Side-chain changes in a minibinder against a glutamine amidotransferase

The target is a glutamine amidotransferase from Eubacteriales.

Target sequence: MCELFGVTANKKIVINQWLKDFFSHSKDHPNGWGLAFFDDGNVHVEKEPLQALKSNYLKCRLKEKIQTSIFLAHIRRATIGDDSYSNSHPFVATDNTGRAWTLIHNGTIFDAPQLSIYLHHQKGSTDSERILLYLIDQINDLNNKSQGILKAKERFKAVENTIKKLAPENKLNLLIYDDEYLYVHMNAAGTLFVNEKPGISAFSTHPLDDEIWKEVSQNRLLVYKEGSLVYEGIPHNHSYIDDPEKLKLIFMDYAQL

Starting binder: STQYLTVEKKTEAALDALVALATERLPVANGPDDEGAEFEITVTKFRTPGGLFAAELIKRRIR

Predicted complex (target, then binder):
Amino acid sequence: MCELFGVTANKKIVINQWLKDFFSHSKDHPNGWGLAFFDDGNVHVEKEPLQALKSNYLKCRLKEKIQTSIFLAHIRRATIGDDSYSNSHPFVATDNTGRAWTLIHNGTIFDAPQLSIYLHHQKGSTDSERILLYLIDQINDLNNKSQGILKAKERFKAVENTIKKLAPENKLNLLIYDDEYLYVHMNAAGTLFVNEKPGISAFSTHPLDDEIWKEVSQNRLLVYKEGSLVYEGIPHNHSYIDDPEKLKLIFMDYAQL
Amino acid sequence: STQYLTVEKKTEAALDALVALATERLPVANGPDDEGAEFEITVTKFRTPGGLFAAELIKRRIR
């Protein structure tokens, strides 16, 4: 329903042409756009609950060179929530050690009772925001038990375990950034692709050009740093297959929104 | 025509710098039907549930 874009690289690269192609897909995703990039440990987010192709702000933004080593973008087609800032990706939260976690999601959570407690804590109303709040709580619990900062592999396992818990019955295509590592997951076949070059990896729901884009390995956590794959997790068995009747029921629940 | 842009940063100082830049971009991003129009930009700052500093910029035509 939505589209994801991500870049990780070992140097700053110009991404303007990829972004123009990505945001051109907002013809089918009219309910908002957002981007995040990261510089010197700082988080930078710009979002607008407007179709990207109709945004004069974004048109002007894309005339300026965007040069970065780590980047996330999202275009939204709403299933849950109205067109508002609080329902626009990316979502960012800080854990109890000060580390920022940024999440973009393409999918729907149909069944995850562990997320219900965040309905009263979240700013907006999307299931995607609840995924991030849940992950932060898992990270915070582990930070408390270790009395400090988790090592990289401990964070990989925490994200992997969170994905395993949330994937059954749900569509859970994710790009997550933890200020050091880019986490990648796809569980719906044919809905996330990667263009890999030495020191540069770009991710997109649909291929953005005539270069080689291969399908992301399904049903497992992949972790990238500086353009390269550095962790490949153990697969789970929770592939998502579209169910039009489930989607119709979700739309009926929000028809008066 | 009303536009709503939100920006977020980890620190208030970084947010204030981004708000200044975004405020400069919003008037230049006027469409062709807005030649000679006057706009008001309202900035509202807040903290996100995730602990970031954020600002909503609302651009509204007044003339």
């Amino acid at each position: 329903m939505c589209e994801l874009f991500g870049v990780t690289a070992n140097k700053k690269i110009v991404i303007n042409q990829w972004l123009k192609d990505f945001f051109s897909h907002s013809k089918d995703h009219p309910n908002g756009w957002g981007l995040a990039f990261f510089d010197d440990g700082n988080v930078h987010v710009e979002k607008e609950p407007l179709q990207a192709l109709k945004s004069n702000y974004l048109k002007c933004r894309l005339k300026e060179k965007i040069q970065t080593s780590i980047f996330l973008a999202h275009i939204r087609r709403a299933t849950i929530g109205d067109d508002s800032y609080s329902n626009s990706h990316p979502f960012v939260a800080t854990d109890n050690t000060g580390r920022a976690w940024t999440l973009i999601h393409n999918g729907t959570i149909f069944d995850a009772p562990q997320l219900s407690i965040y309905l009263h804590h979240q700013k907006g109303s999307t299931d995607s925001e609840r995924i991030l709040l849940y992950l932060i709580d898992q990270i915070n619990d582990l930070n408390n038990k270790s009395q400090g900062i988790l090592k990289a592999k401990e964070r990989f396992k925490a994200v992997e375990n969170t994905i395993k818990k949330l994937a059954p019955e749900n569509k859970l295509n994710l790009l997550i950034y933890d200020d050091e590592y880019l986490y990648v997951h796809m569980n719906a076949a044919g809905t996330l692709f990667v263009n890999e070059k030495p020191g540069i990896s770009a991710f997109s729901t649909h291929p953005l050009d005539d270069e080689i884009w291969k399908e992301v390995s399904q049903n497992r956590l992949l972790v990238y740093k500086e353009g390269s794959l550095v962790y490949e997790g153990i697969p789970h068995n929770h592939s998502y297959i579209d169910d039009p009747e489930k989607l119709k029921l979700i739309f009926m629940d929000y028809a008066q929104l | 025509s009303t536009q709503y842009l939100t920006v977020e940063k980890k620190t208030e100082a970084a947010l204030d710098a981004l708000v200044a830049l975004a405020t400069e971009r919003l008037p230049v991003a006027n469409g062709p039907d807005d030649e000679g129009a006057e706009f008001e930009i309202t900035v509202t700052k807040f903290r996100t549930p995730g602990g970031l500093f954020a600002a909503e910029l609302i651009k509204r035509r007044i003339r």

Every structure and every effect on binding described here is a computed prediction, not a measurement.

The first design changes A22S in the binder's helix, and it is a far poorer predicted binder than the starting sequence, which remains the current lead. A22 only grazes target Y57, yet with serine the binder can no longer be placed reliably on the target. A hydroxyl may be awkward beside that ring, but so faint a contact hardly explains so large a loss.

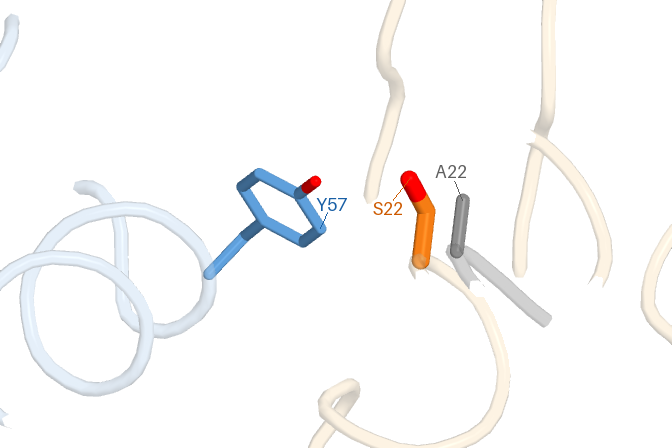
A22S beside target Y57, overlaid on the earlier pose, with the old side chain gray, the new one orange and target residues blue. Dashes in these pictures mark polar contacts in a single prediction; the text follows the consensus of the predictions, so the two can differ.

G50N, in a binder loop, also ranks far worse. The glycine hydrogen bonds through its backbone to target T94, while the asparagine design has no dependable pose. Glycine allows close approaches and unusual backbone angles, so a side chain here probably disturbs that fit.

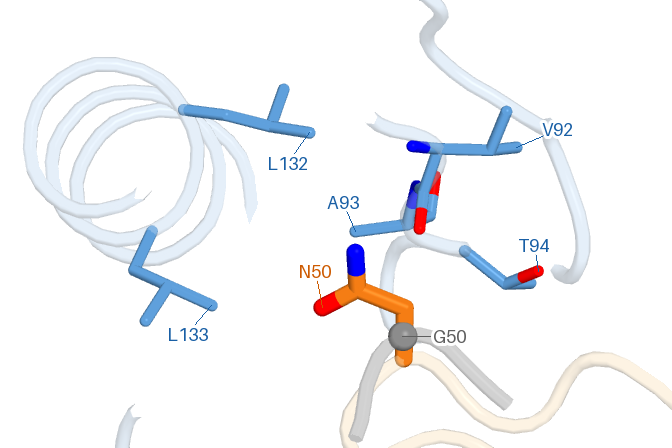
G50N overlaid on the earlier pose, near target V92, A93 and T94.

With T6N, predicted affinity decreases sharply. T6, in the binder's first strand, pairs its backbone with target K47 and rests against target Y85, but the new complex is too uncertain to read. Threonine's branched side chain favors a strand conformation, and asparagine may weaken both the pairing and the packing.

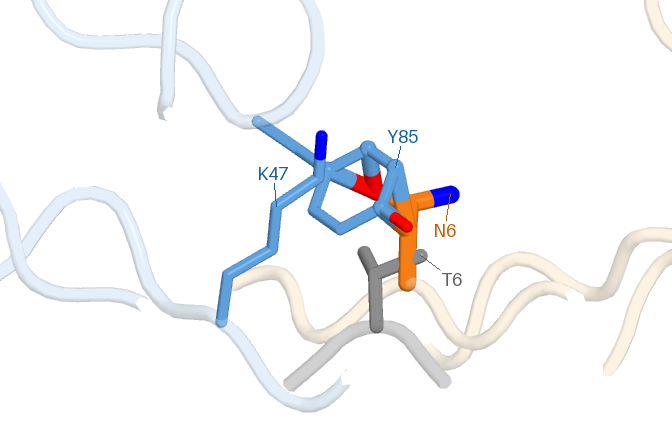
T6N with target K47 and Y85.

The loop change N30T is computed to be unfavorable. N30 only brushes target N56, and the threonine design has no convincing placement, so the contacts leave this loss unexplained.

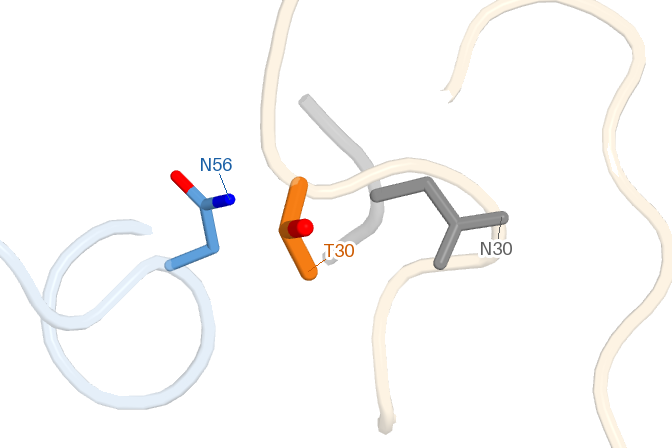
N30T with target N56.

One residue earlier, A29G has a negative predicted effect. A29 lies against target N56 and C60 and makes a backbone hydrogen bond to N56. With glycine the pose becomes uncertain, perhaps because removing the methyl group costs packing and loosens the loop.

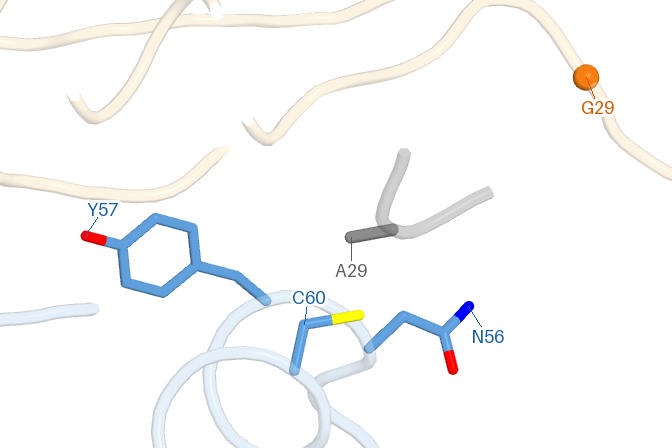
A29G overlaid on the earlier pose, with target N56, Y57 and C60.

A29Q likewise ranks worse than the current lead. No reliable pose shows what replaces alanine's contacts with target N56 and C60. A flexible, polar amide may simply pack less well on this patch than a methyl group.

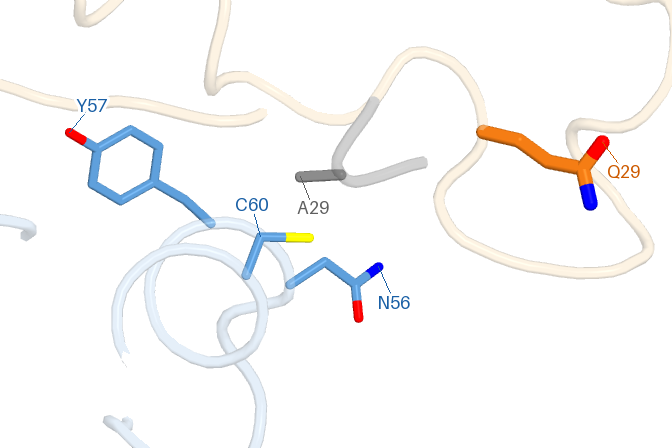
A29Q overlaid on the earlier pose, with target N56, Y57 and C60.

Back in the first strand, E8Y gives a poorer predicted binder. E8 pairs its backbone with target V45, packs against target V45 and Y85, forms a salt bridge with target K47 and hydrogen bonds to Y85. The tyrosine design cannot be placed with confidence. A neutral ring cannot make that salt bridge, which is a likely part of the cost.

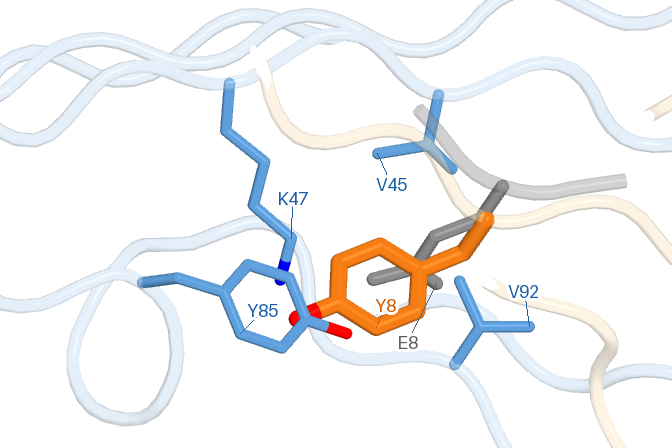
E8Y overlaid on the earlier pose, among target V45, K47, Y85 and V92.

A29Y ranks about level with the current lead and is not carried forward. Tyrosine keeps the packing against target C60 but gives up the contacts with target N56. Elsewhere, binder L52 gains contact with target V43, while binder R25 loses its hydrogen bond to target Y57. Size alone therefore seems not to be glutamine's problem. Position 29 may need a nonpolar surface for C60, which either a methyl group or a ring supplies.

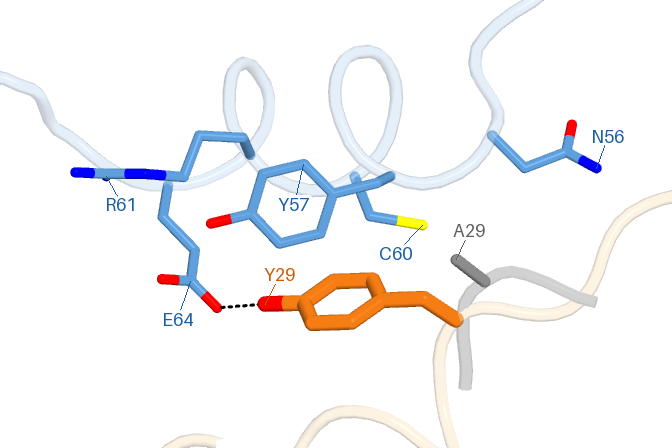
A29Y with target N56, Y57, C60, R61 and E64.

F46R, in the binder's second strand, is computed to be strongly unfavorable. Phenylalanine sits against target Y85, as binder T6 and E8 do, whereas arginine leaves no trustworthy pose. It probably spoils the aromatic packing, and its positive charge may be unwelcome near target K123.

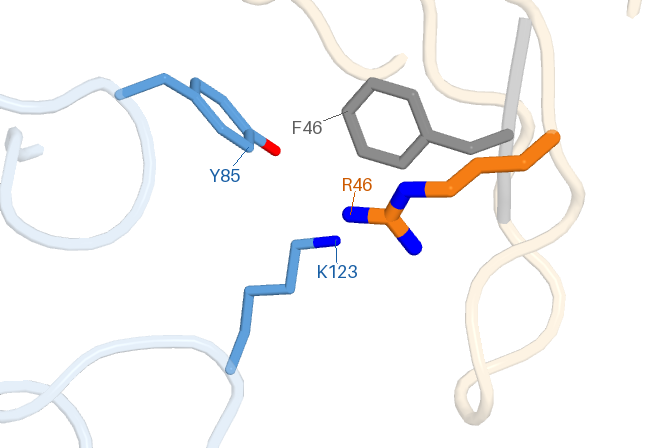
F46R overlaid on the earlier pose, with target Y85 and K123.

Predicted affinity decreases steeply with L5R. From the first strand, L5 packs against target Y57, and with arginine the binder's position is unresolved. The likely penalty comes from putting a charge into a hydrophobic contact.

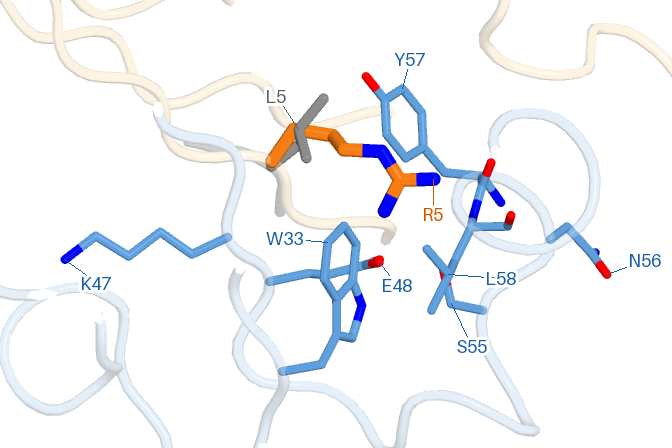
L5R overlaid on the earlier pose, with target residues including W33, K47, E48 and Y57.

L5Y ranks far worse too. Again, no dependable complex replaces the one in which leucine meets target Y57. Since tyrosine is uncharged, charge cannot be the whole story at this position. Both replacements are larger and more polar than leucine, which suggests a snug, nonpolar site.

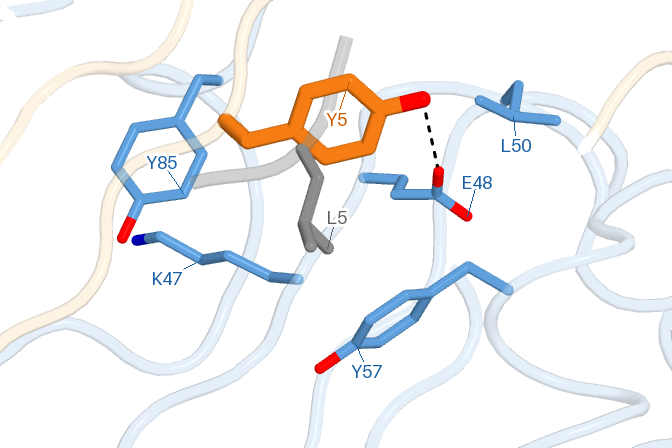
L5Y with target residues including K47, E48, Y57 and Y85.

E24A, in the helix, is a better predicted binder and becomes the current lead. Neither glutamate nor alanine makes a lasting target contact here. Elsewhere, binder A22 now settles against target Y57, and binder Y4 loses its contact with target P49. The benefit looks indirect: alanine favors helices and may steady this one or shift how it sits.

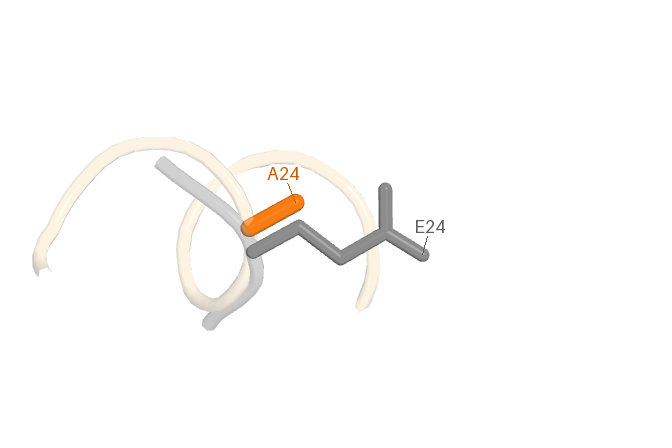
E24A, with no target residue close enough to be drawn.

Adding K9A in the first strand increases predicted affinity greatly, and the current lead now carries both changes. K9 hydrogen bonds to target H44 and packs against it, whereas alanine only skims target V43 and H44. Meanwhile, binder K10 gains a backbone hydrogen bond with V43, and binder L18 reaches target F37. Plausibly the long lysine holds the chains apart, and trimming it lets the strand pairing extend. A side chain can make contacts and still cost more than it contributes.

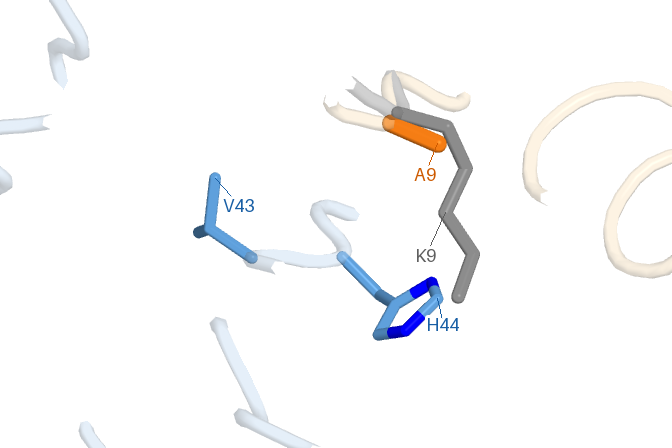
K9A with target V43 and H44.

Made on this lead, A22S leaves predicted affinity essentially unchanged and is not kept. Serine retains alanine's packing against target Y57 and adds a hydrogen bond to it. Binder K10 trades its backbone bond with target V43 for a salt bridge with target D179, and binder A29 loses its packing against target N56, so gains and losses may cancel. The same change is very unfavorable in the starting sequence, which suggests that the interface with E24A and K9A is more forgiving.

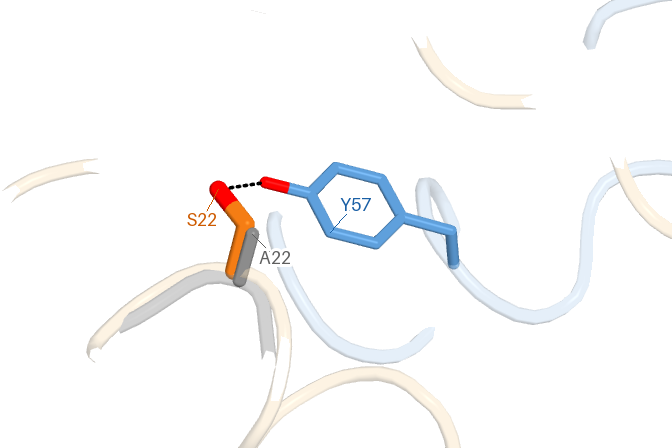
A22S with target Y57.

The predicted effect of the loop change D33E is neutral, and the current lead stands. Aspartate has no persistent target contact, and the longer glutamate only just reaches target N56. Keeping the same charge at the rim of the interface probably alters little.

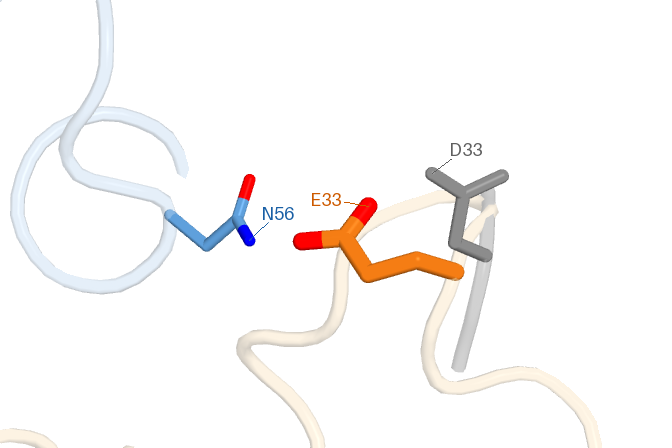
D33E with target N56.

A14S, in the helix, ranks about the same as the current lead and is left out. Alanine lightly touches target H44, and serine lightly touches both H44 and target N42. The hydroxyl finds no steady hydrogen bond to the target, consistent with the flat result.

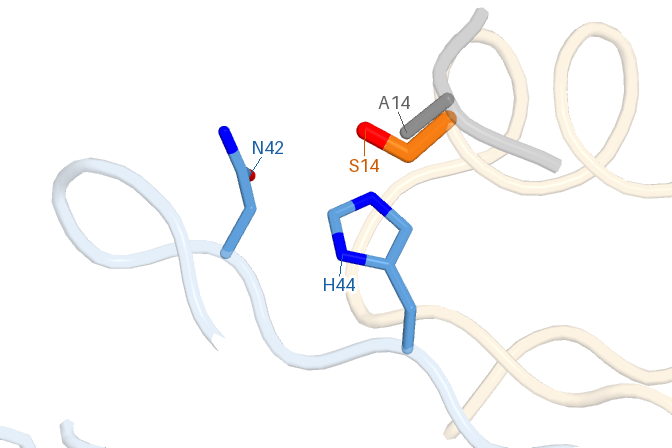
A14S with target N42 and H44.

The best design overall is the starting binder with K9A and E24A. It ranks far better than the start, and its interface is predicted with confidence.

Final binder: STQYLTVEAKTEAALDALVALATARLPVANGPDDEGAEFEITVTKFRTPGGLFAAELIKRRIR

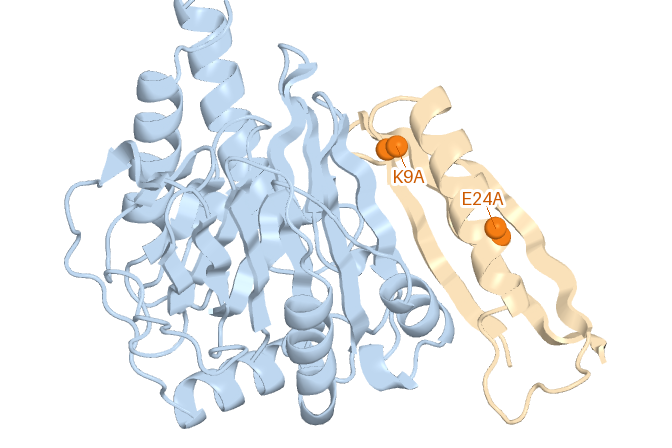
The final complex, with the target pale blue, the binder pale orange and the side chains changed by K9A and E24A as orange spheres.

Against this target, the predictions favor a binder strand that pairs through the backbones of T6, E8 and K10 with target K47, V45 and V43. Along it, they prefer leucine at 5 against target W33 and Y57, strand-forming threonine at 6, glutamate at 8 for target K47 and Y85, and a small alanine over lysine at 9. An aromatic F46 against target Y85 and a glycine at 50 beside target T94 are also favored.

In the modelled helix, L18 meets target F37, while A22, R25 and L26 gather around target Y57 and R25 forms a salt bridge with target E64. Alanine is preferred to glutamate at 24, and loop position 29 accepts alanine or tyrosine. The predictions argue against arginine or tyrosine at 5, asparagine at 6 or 50, tyrosine at 8, glycine or glutamine at 29, threonine at 30 and arginine at 46, though all of these are tested only in the starting sequence. Serine at 22 is tolerated only in the improved binder, and conservative changes at 14 and 33 bring no predicted gain.